# Shaping a nanobody against a HEAT repeat protein

A helical phenylalanine, lying against the nanobody's CDR3 loop, is the landmark of this site on a HEAT repeat domain-containing protein from a Thorarchaeota archaeon. The surrounding helices and loops mix nonpolar side chains with acidic ones.

Target sequence: MVDELLREIKSEDQQVVLNAIDRLGILPDSDATSALTACLKDPRYMVRLFAAVQLGERKDPSAIPSLIESLHDSSLFVRQTAAGALENIGGPKALAAVKKAEAEGLLLDELPDGIILGPV

Starting nanobody: QVQLVESGGSLVQPGGSLRLSCAASGRAIIDYSVGWFRQAPGKEREFVAAISGGDGSTNYADSAKGRFTLSRDNTKNTVYLQMNSLKPDDTAVYYCAATLSKRGLYLLETYAYWGQGTQVTVSS

This is the structural model for those sequences.
């Protein structure tokens, strides 16, 4: 039942929340999509990142507006993951939003100090 | 939940070859980008190579270019890292990781799911 997962996503224990997000990701219930979009607002960036992954894997277009908002997340990694999720869902609105975010420099692959990385 | 299991790590002589496998379960890996990272004793985990979930493009760290090759077998839900011309400096635990992002694939923080690692030792 999704009700237990709805309680678990409110836990202070990050690992409990991440496990619940993974389980919500495979449920067919529309309540699962709503719960995952709520997780996109969690103060912990790992929770937001995992939620974006699962929303993208579900390929449910109802998540597109919330994922577009995540293109402006404070974490670069959440922004990049939301873009990947939108690309995986597809459709003109999702893809246009990713293109706009990229043009605005929100999705940049900036290198950490001292790390040698390949091209984008 | 995506579960990743690495295998294929072994002891090998310098100049030898190994093929590492990253087998995924729980989800089809075709939509995910998969990265390989390695960690030698006393060092930080570093990027080796990644294959993008989008167009399947590959990127390699300078230390891997020309020696390592990524491939993906969707029927086995597995990504392979072929490692040739191995050197003692390649000795490390090798980890695979997965993300839905198609960007920042060389950054540890991009990856949501991680395997437990496989040991590669290159020594005479």
């Amino acid at each position: 039942m999704v009700d237990e997962l709805l309680r678990e996503i409110k836990s202070e224990d990050q690992q409990v929340v991440l496990n619940a997000i993974d389980r919500l990701g495979i449920l067919p219930d529309s309540d699962a999509t709503s719960a995952l979009t709520a997780c996109l607002k969690d103060p912990r960036y790992m929770v937001r990142l995992f939620a974006a992954v699962q929303l993208g894997e579900r390929k449910d277009p109802s998540a597109i507006p919330s994922l577009i908002e995540s293109l402006h997340d404070s974490s670069l990694f959440v922004r990049q993951t939301a873009a990947g999720a939108l690309e995986n869902i597809g459709g003109p609105k999702a893809l246009a939003a990713v293109k706009k975010a990229e043009a605005e420099g929100l999705l940049l692959d900036e290198l950490p100090d001292g790390i040698i990385l390949g091209p984008v | 939940q995506v579960q990743l299991v690495e295998s294929g790590g072994s002891l090998v002589q310098p100049g030898g070859s190994l093929r590492l496998s990253c087998a995924a379960s729980g989800r089809a890996i075709i939509d995910y980008s998969v990265g390989w990272f390695r960690q030698a004793p006393g060092k930080e985990r570093e990027f080796v190579a990644a294959i993008s979930g989008g167009d399947g493009s590959t990127n390699y760290a300078d230390s891997a270019k020309g020696r390592f090759t990524l491939s993906r077998d969707n029927t086995k839900n597995t990504v392979y890292l072929q490692m040739n011309s191995l050197k003692p400096d390649d000795t490390a635990v090798y980890y695979c990781a997965a993300t839905l992002s198609k960007r920042g694939l060389y950054l540890l923080e991009t990856y949501a799911y991680w395997g437990q690692g496989t040991q590669v030792t290159v020594s005479s």

The phenylalanine is target F77; numbering runs sequentially along each chain and follows no antibody scheme. All structures and binding outcomes here are computational estimates, and none has been measured. Each round mutates the parent sequence, the best design so far, and is judged against it.

## Round 1: E109I

Binder E109, in CDR3, rests against target F77. With isoleucine here, the modelled interface deteriorates sharply. I109 touches target Y45, M46 and F77, but the pose shifts, separating binder L100 from target V53 and binder S101 from target Q80. That displacement may outweigh the added nonpolar contact.

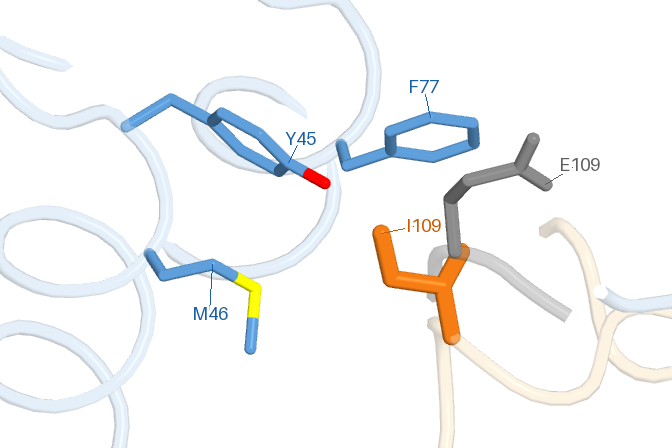
E109I, with the old side chain in gray, the new one in orange, and target Y45, M46 and F77 in blue. Throughout, dashed lines are the polar contacts of just the one model drawn; the discussion ignores those that don't recur across predictions.

## Round 2: Y113H

Y113 in CDR3 hydrogen-bonds to target D22 and Q54 and lies against target F50. Histidine is predicted to weaken binding. H113 trades these contacts for a hydrogen bond to target E57, which loses its salt bridge to binder R27. The smaller ring probably cannot span the tyrosine's partners.

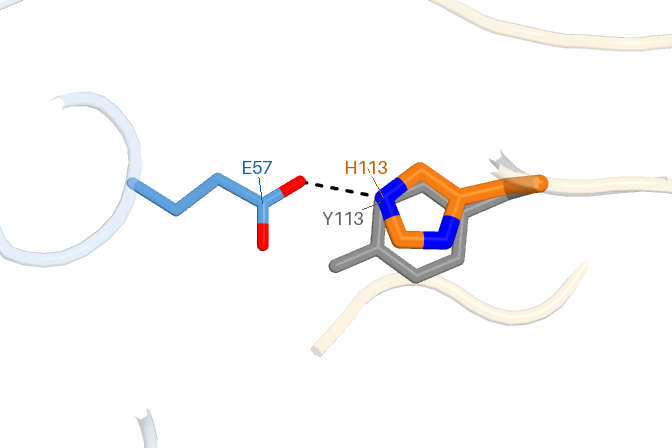
Y113H near target E57, with the old binder laid onto the new pose.

## Round 3: D31N

In CDR1, D31 touches target N88 and forms a salt bridge with target K59, but also sits near the like charge of target E57. The modelled interface improves with asparagine, and D31N enters the parent sequence. N31 keeps only the N88 contact, suggesting that relief from repulsion is worth more than the salt bridge.

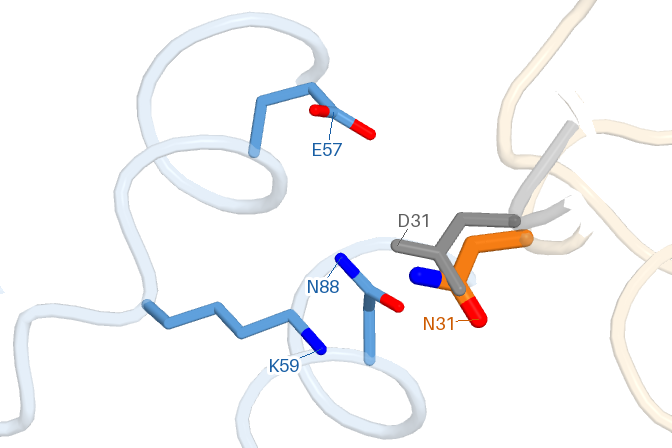
D31N beside target E57, K59 and N88.

## Round 4: Y106D

Y106 in CDR3 contacts target D109 and L111 and hydrogen-bonds to the D109 backbone. Aspartate is predicted to diminish binding. D106 makes no lasting target contact, plausibly because it is short and brings negative charge to an acidic loop.

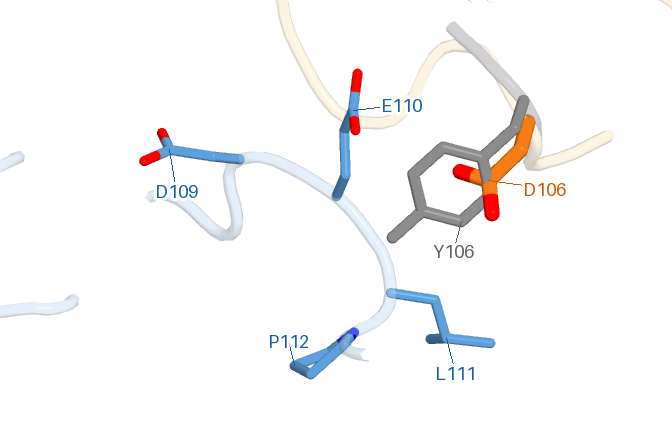
Y106D with target D109, E110, L111 and P112.

## Round 5: A112F

The methyl group of A112, in CDR3, meets target F50. Phenylalanine is predicted to weaken binding greatly. The variant cannot be placed reliably on the target, so crowding by the large ring is only a possible explanation.

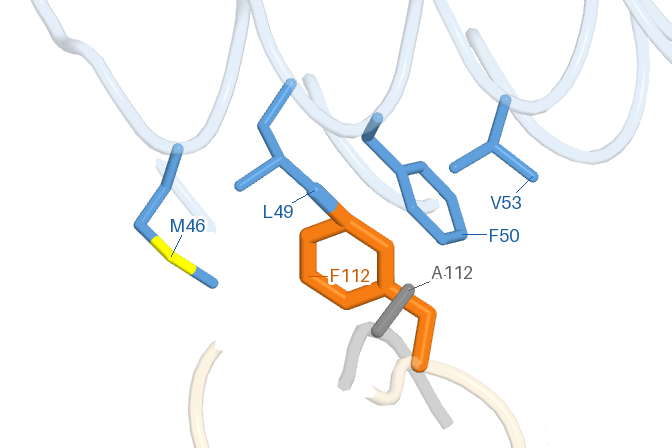
A112F among target M46, L49, F50 and V53.

## Round 6: L107N

Binder L107, in CDR3, leans on target F77. Asparagine is predicted to strengthen binding, and L107N is carried forward. N107 still touches F77, and the contacts at this stage do not explain the gain.

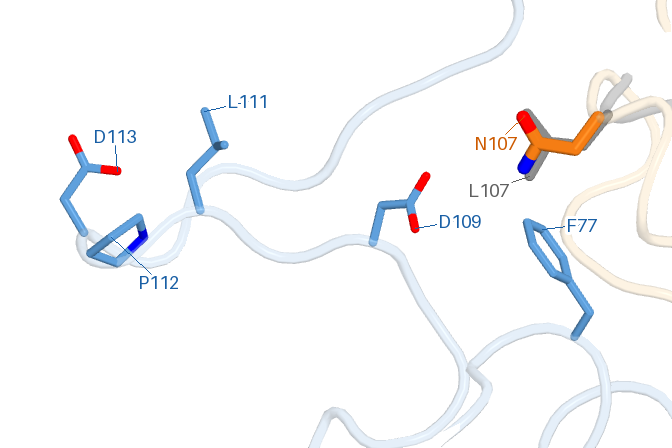
L107N with target F77, D109 and L111.

## Round 7: T110V

T110 in CDR3 only grazes target L49, F77, Q80 and T81. Valine is predicted to boost binding, so T110V joins the parent sequence. V110 settles against F77, and binder S101 gains a hydrogen bond to the backbone of target Q80. Exchanging a hydroxyl for a methyl group likely suits the aromatic neighbour while adding little bulk.

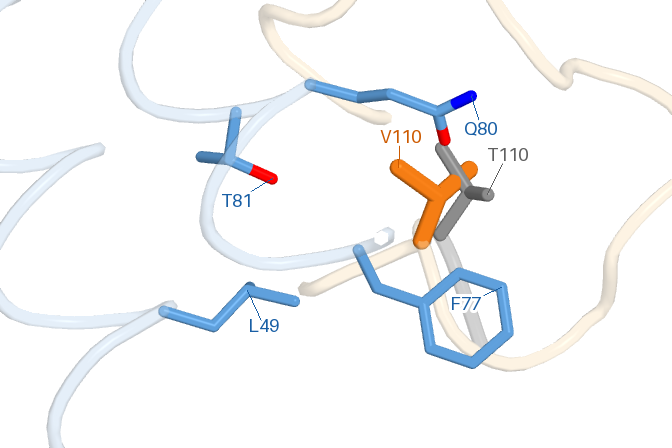
T110V amid target L49, F77, Q80 and T81.

## Round 8: E109F

Binder E109 still adjoins target F77. Phenylalanine leaves predicted binding about the same, and the parent sequence stands. F109 reaches target P119 as well as F77, but the extra contact brings no evident benefit.

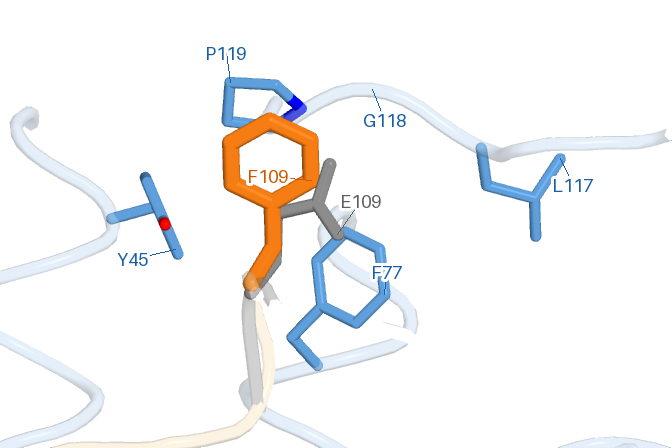
E109F near target Y45, F77, L117 and P119.

## Round 9: A112N

Binder A112, against target F50, now becomes asparagine. The modelled interface deteriorates severely. N112 touches target F50 and V53, while binder L100 loses contact with target A85. Taken with A112F, this suggests a tight nonpolar space that accepts larger side chains poorly.

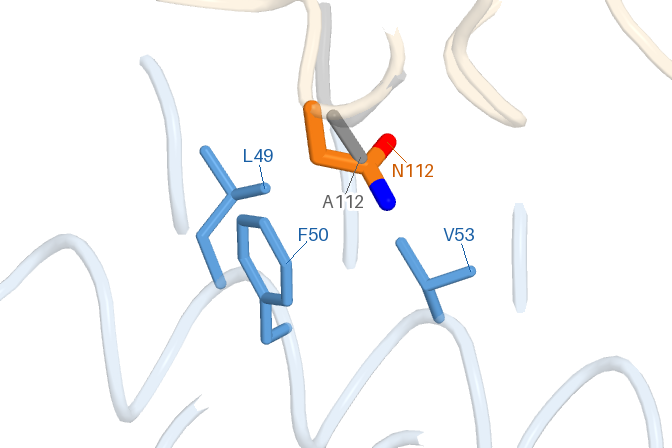
A112N beside target L49, F50 and V53.

## Round 10: R103M

R103 in CDR3 forms salt bridges with target E87 and E102 and lies along target Q80 and L107. Methionine is predicted to diminish binding sharply. M103 touches target L107 and L108 but cannot pair with the glutamates. Binder K102 picks up a salt bridge to E87, apparently too little to replace the arginine.

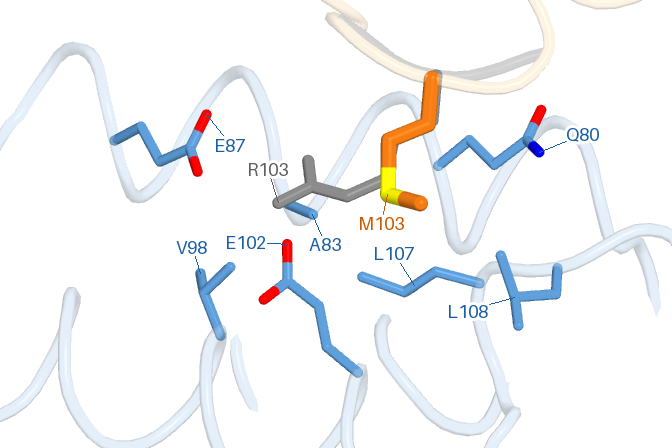
R103M with target Q80, E87, E102, L107 and L108.

## Round 11: R103Y

The same binder arginine, bridging target E87 and E102, changes to tyrosine. This is predicted to weaken binding. Y103 retains contact with target Q80 and L107 and hydrogen-bonds to E102, while binder K102 again pairs with E87. Partial mimicry of arginine may explain why tyrosine costs less than methionine.

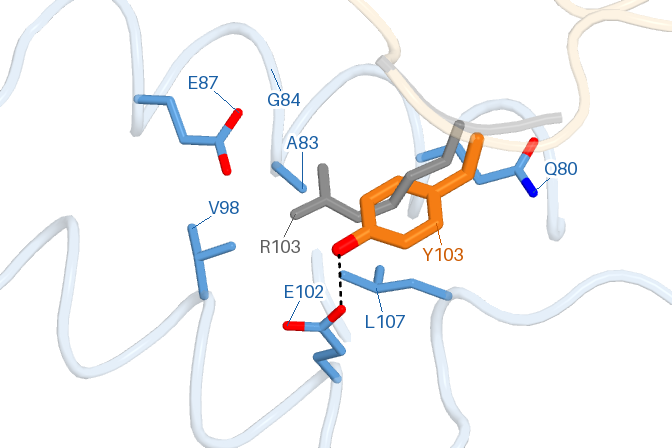
R103Y among target Q80, E87, E102 and L107.

## Round 12: E109P

Proline replaces binder E109 next to target F77. The modelled interface is about as good as before, and the mutation is not kept. P109 maintains the F77 contact, so the glutamate's charge seems dispensable.

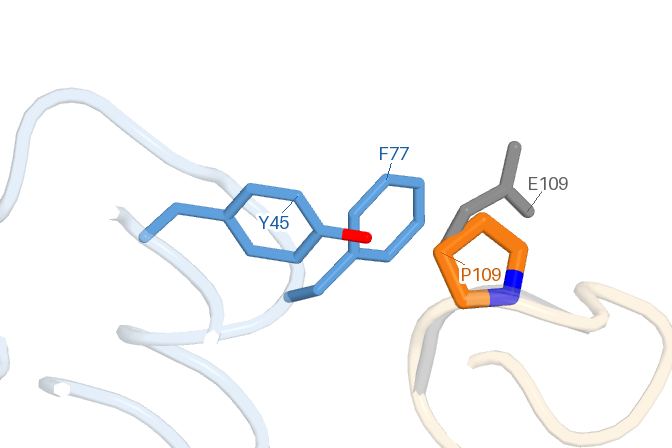
E109P beside target Y45 and F77.

## Round 13: N59M

N59 in CDR2 makes only glancing contact with target V120. Predicted binding is essentially unchanged with methionine, so the parent sequence keeps N59. M59 meets target L111 and I115, and binder T58, Y60 and D62 form backbone hydrogen bonds with target G118, I116 and G114, respectively. Why these additions bring no advantage is unclear.

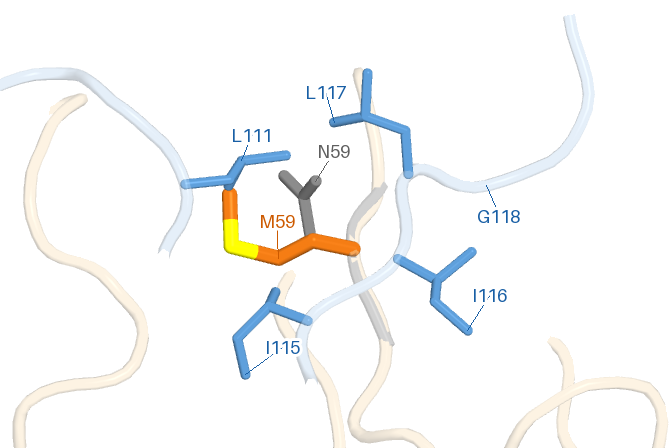
N59M with target L111 and I115 through G118, the old binder laid onto the new pose.

## Round 14: Y113K

Binder Y113, which engages target D22, F50 and Q54, becomes lysine. The modelled interface deteriorates. K113 forms a salt bridge with D22 but gives up F50 and Q54, and binder V110 parts from target F77. A charge pair seems a poor substitute for the tyrosine's ring and hydroxyl together.

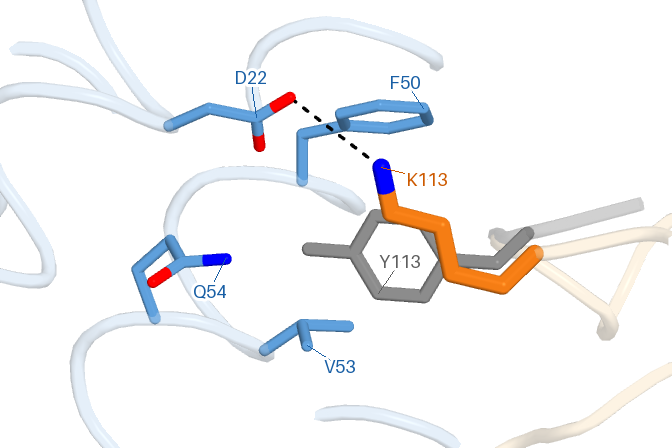
Y113K near target D22, F50, V53 and Q54.

## Round 15: V110R

Binder V110 sits against target F77. Arginine is predicted to weaken binding drastically. No dependable arrangement of the complex emerges; a long, charged side chain may not fit where the compact valine does.

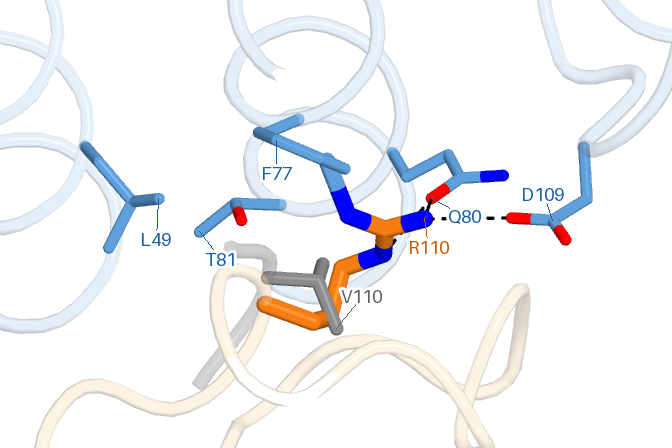
V110R with target L49, F77, Q80, T81 and D109.

## Round 16: S101M

S101 in CDR3 touches target Q80 and hydrogen-bonds to its backbone. With methionine, the modelled interface deteriorates greatly, and the binder's placement becomes uncertain. Losing the hydroxyl and adding bulk so near the target helix could each contribute.

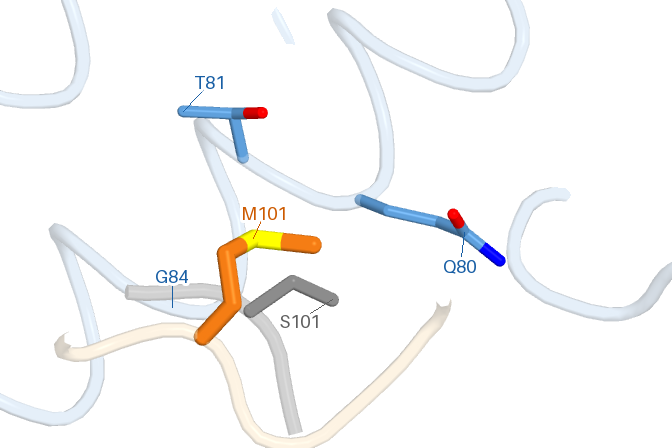
S101M beside target Q80, T81 and G84.

## Round 17: K102E

K102 in CDR3 merely brushes target E87. Glutamate is predicted to diminish binding severely. The resulting pose is unreliable, but repulsion from this acidic surface is a reasonable inference, since charges interact even without close contact.

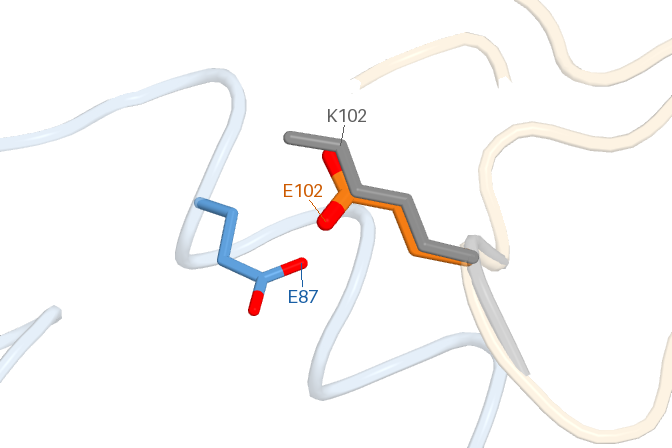
K102E near target E87, with the variant laid onto the earlier design's pose.

## The resulting design

The best design is D31N+L107N+T110V: QVQLVESGGSLVQPGGSLRLSCAASGRAIINYSVGWFRQAPGKEREFVAAISGGDGSTNYADSAKGRFTLSRDNTKNTVYLQMNSLKPDDTAVYYCAATLSKRGLYNLEVYAYWGQGTQVTVSS

Its interface is modelled with confidence, and its predicted binding is far stronger than that of the starting nanobody. In this model, binder N107 also hydrogen-bonds to target D109 and touches target L117, which may help account for the gain in round 6.

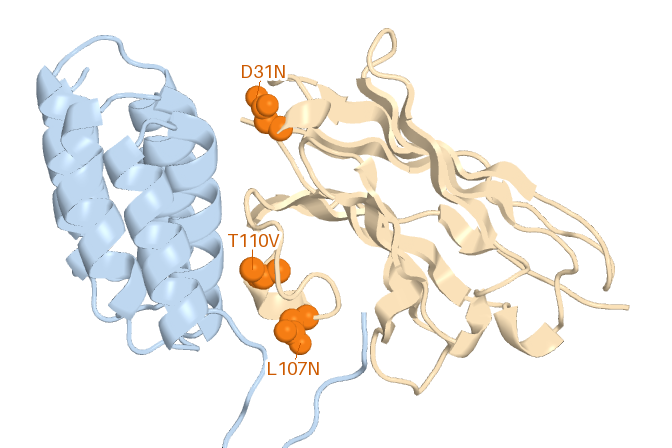
The whole final complex, with the target in pale blue, the binder in pale orange and the mutated side chains as orange spheres.

## What this target wants from a binder

The predictions favor an interface carried mainly by CDR3. The target's acidic residues call for arginine at binder position 103, pairing with target E87 and E102, and for lysine over glutamate at binder position 102. In CDR1, R27 pairs with target E57, and neutral asparagine is preferred to aspartate at position 31.

Tyrosines at binder positions 106 and 113 combine broad contact with hydrogen bonds, while binder L100 supplies nonpolar contact with the helices. Close approaches favor compact binder residues: serine at 101, alanine at 112 and, against target F77, valine at 110 and asparagine at 107. Binder position 109 tolerates phenylalanine or proline, though not isoleucine.

The predictions disfavor added bulk at binder positions 101, 110 and 112, negative charge facing the target's acidic patches, and replacing R103, Y106 or Y113 of the binder. Extra contacts alone do not reliably improve the modelled interface.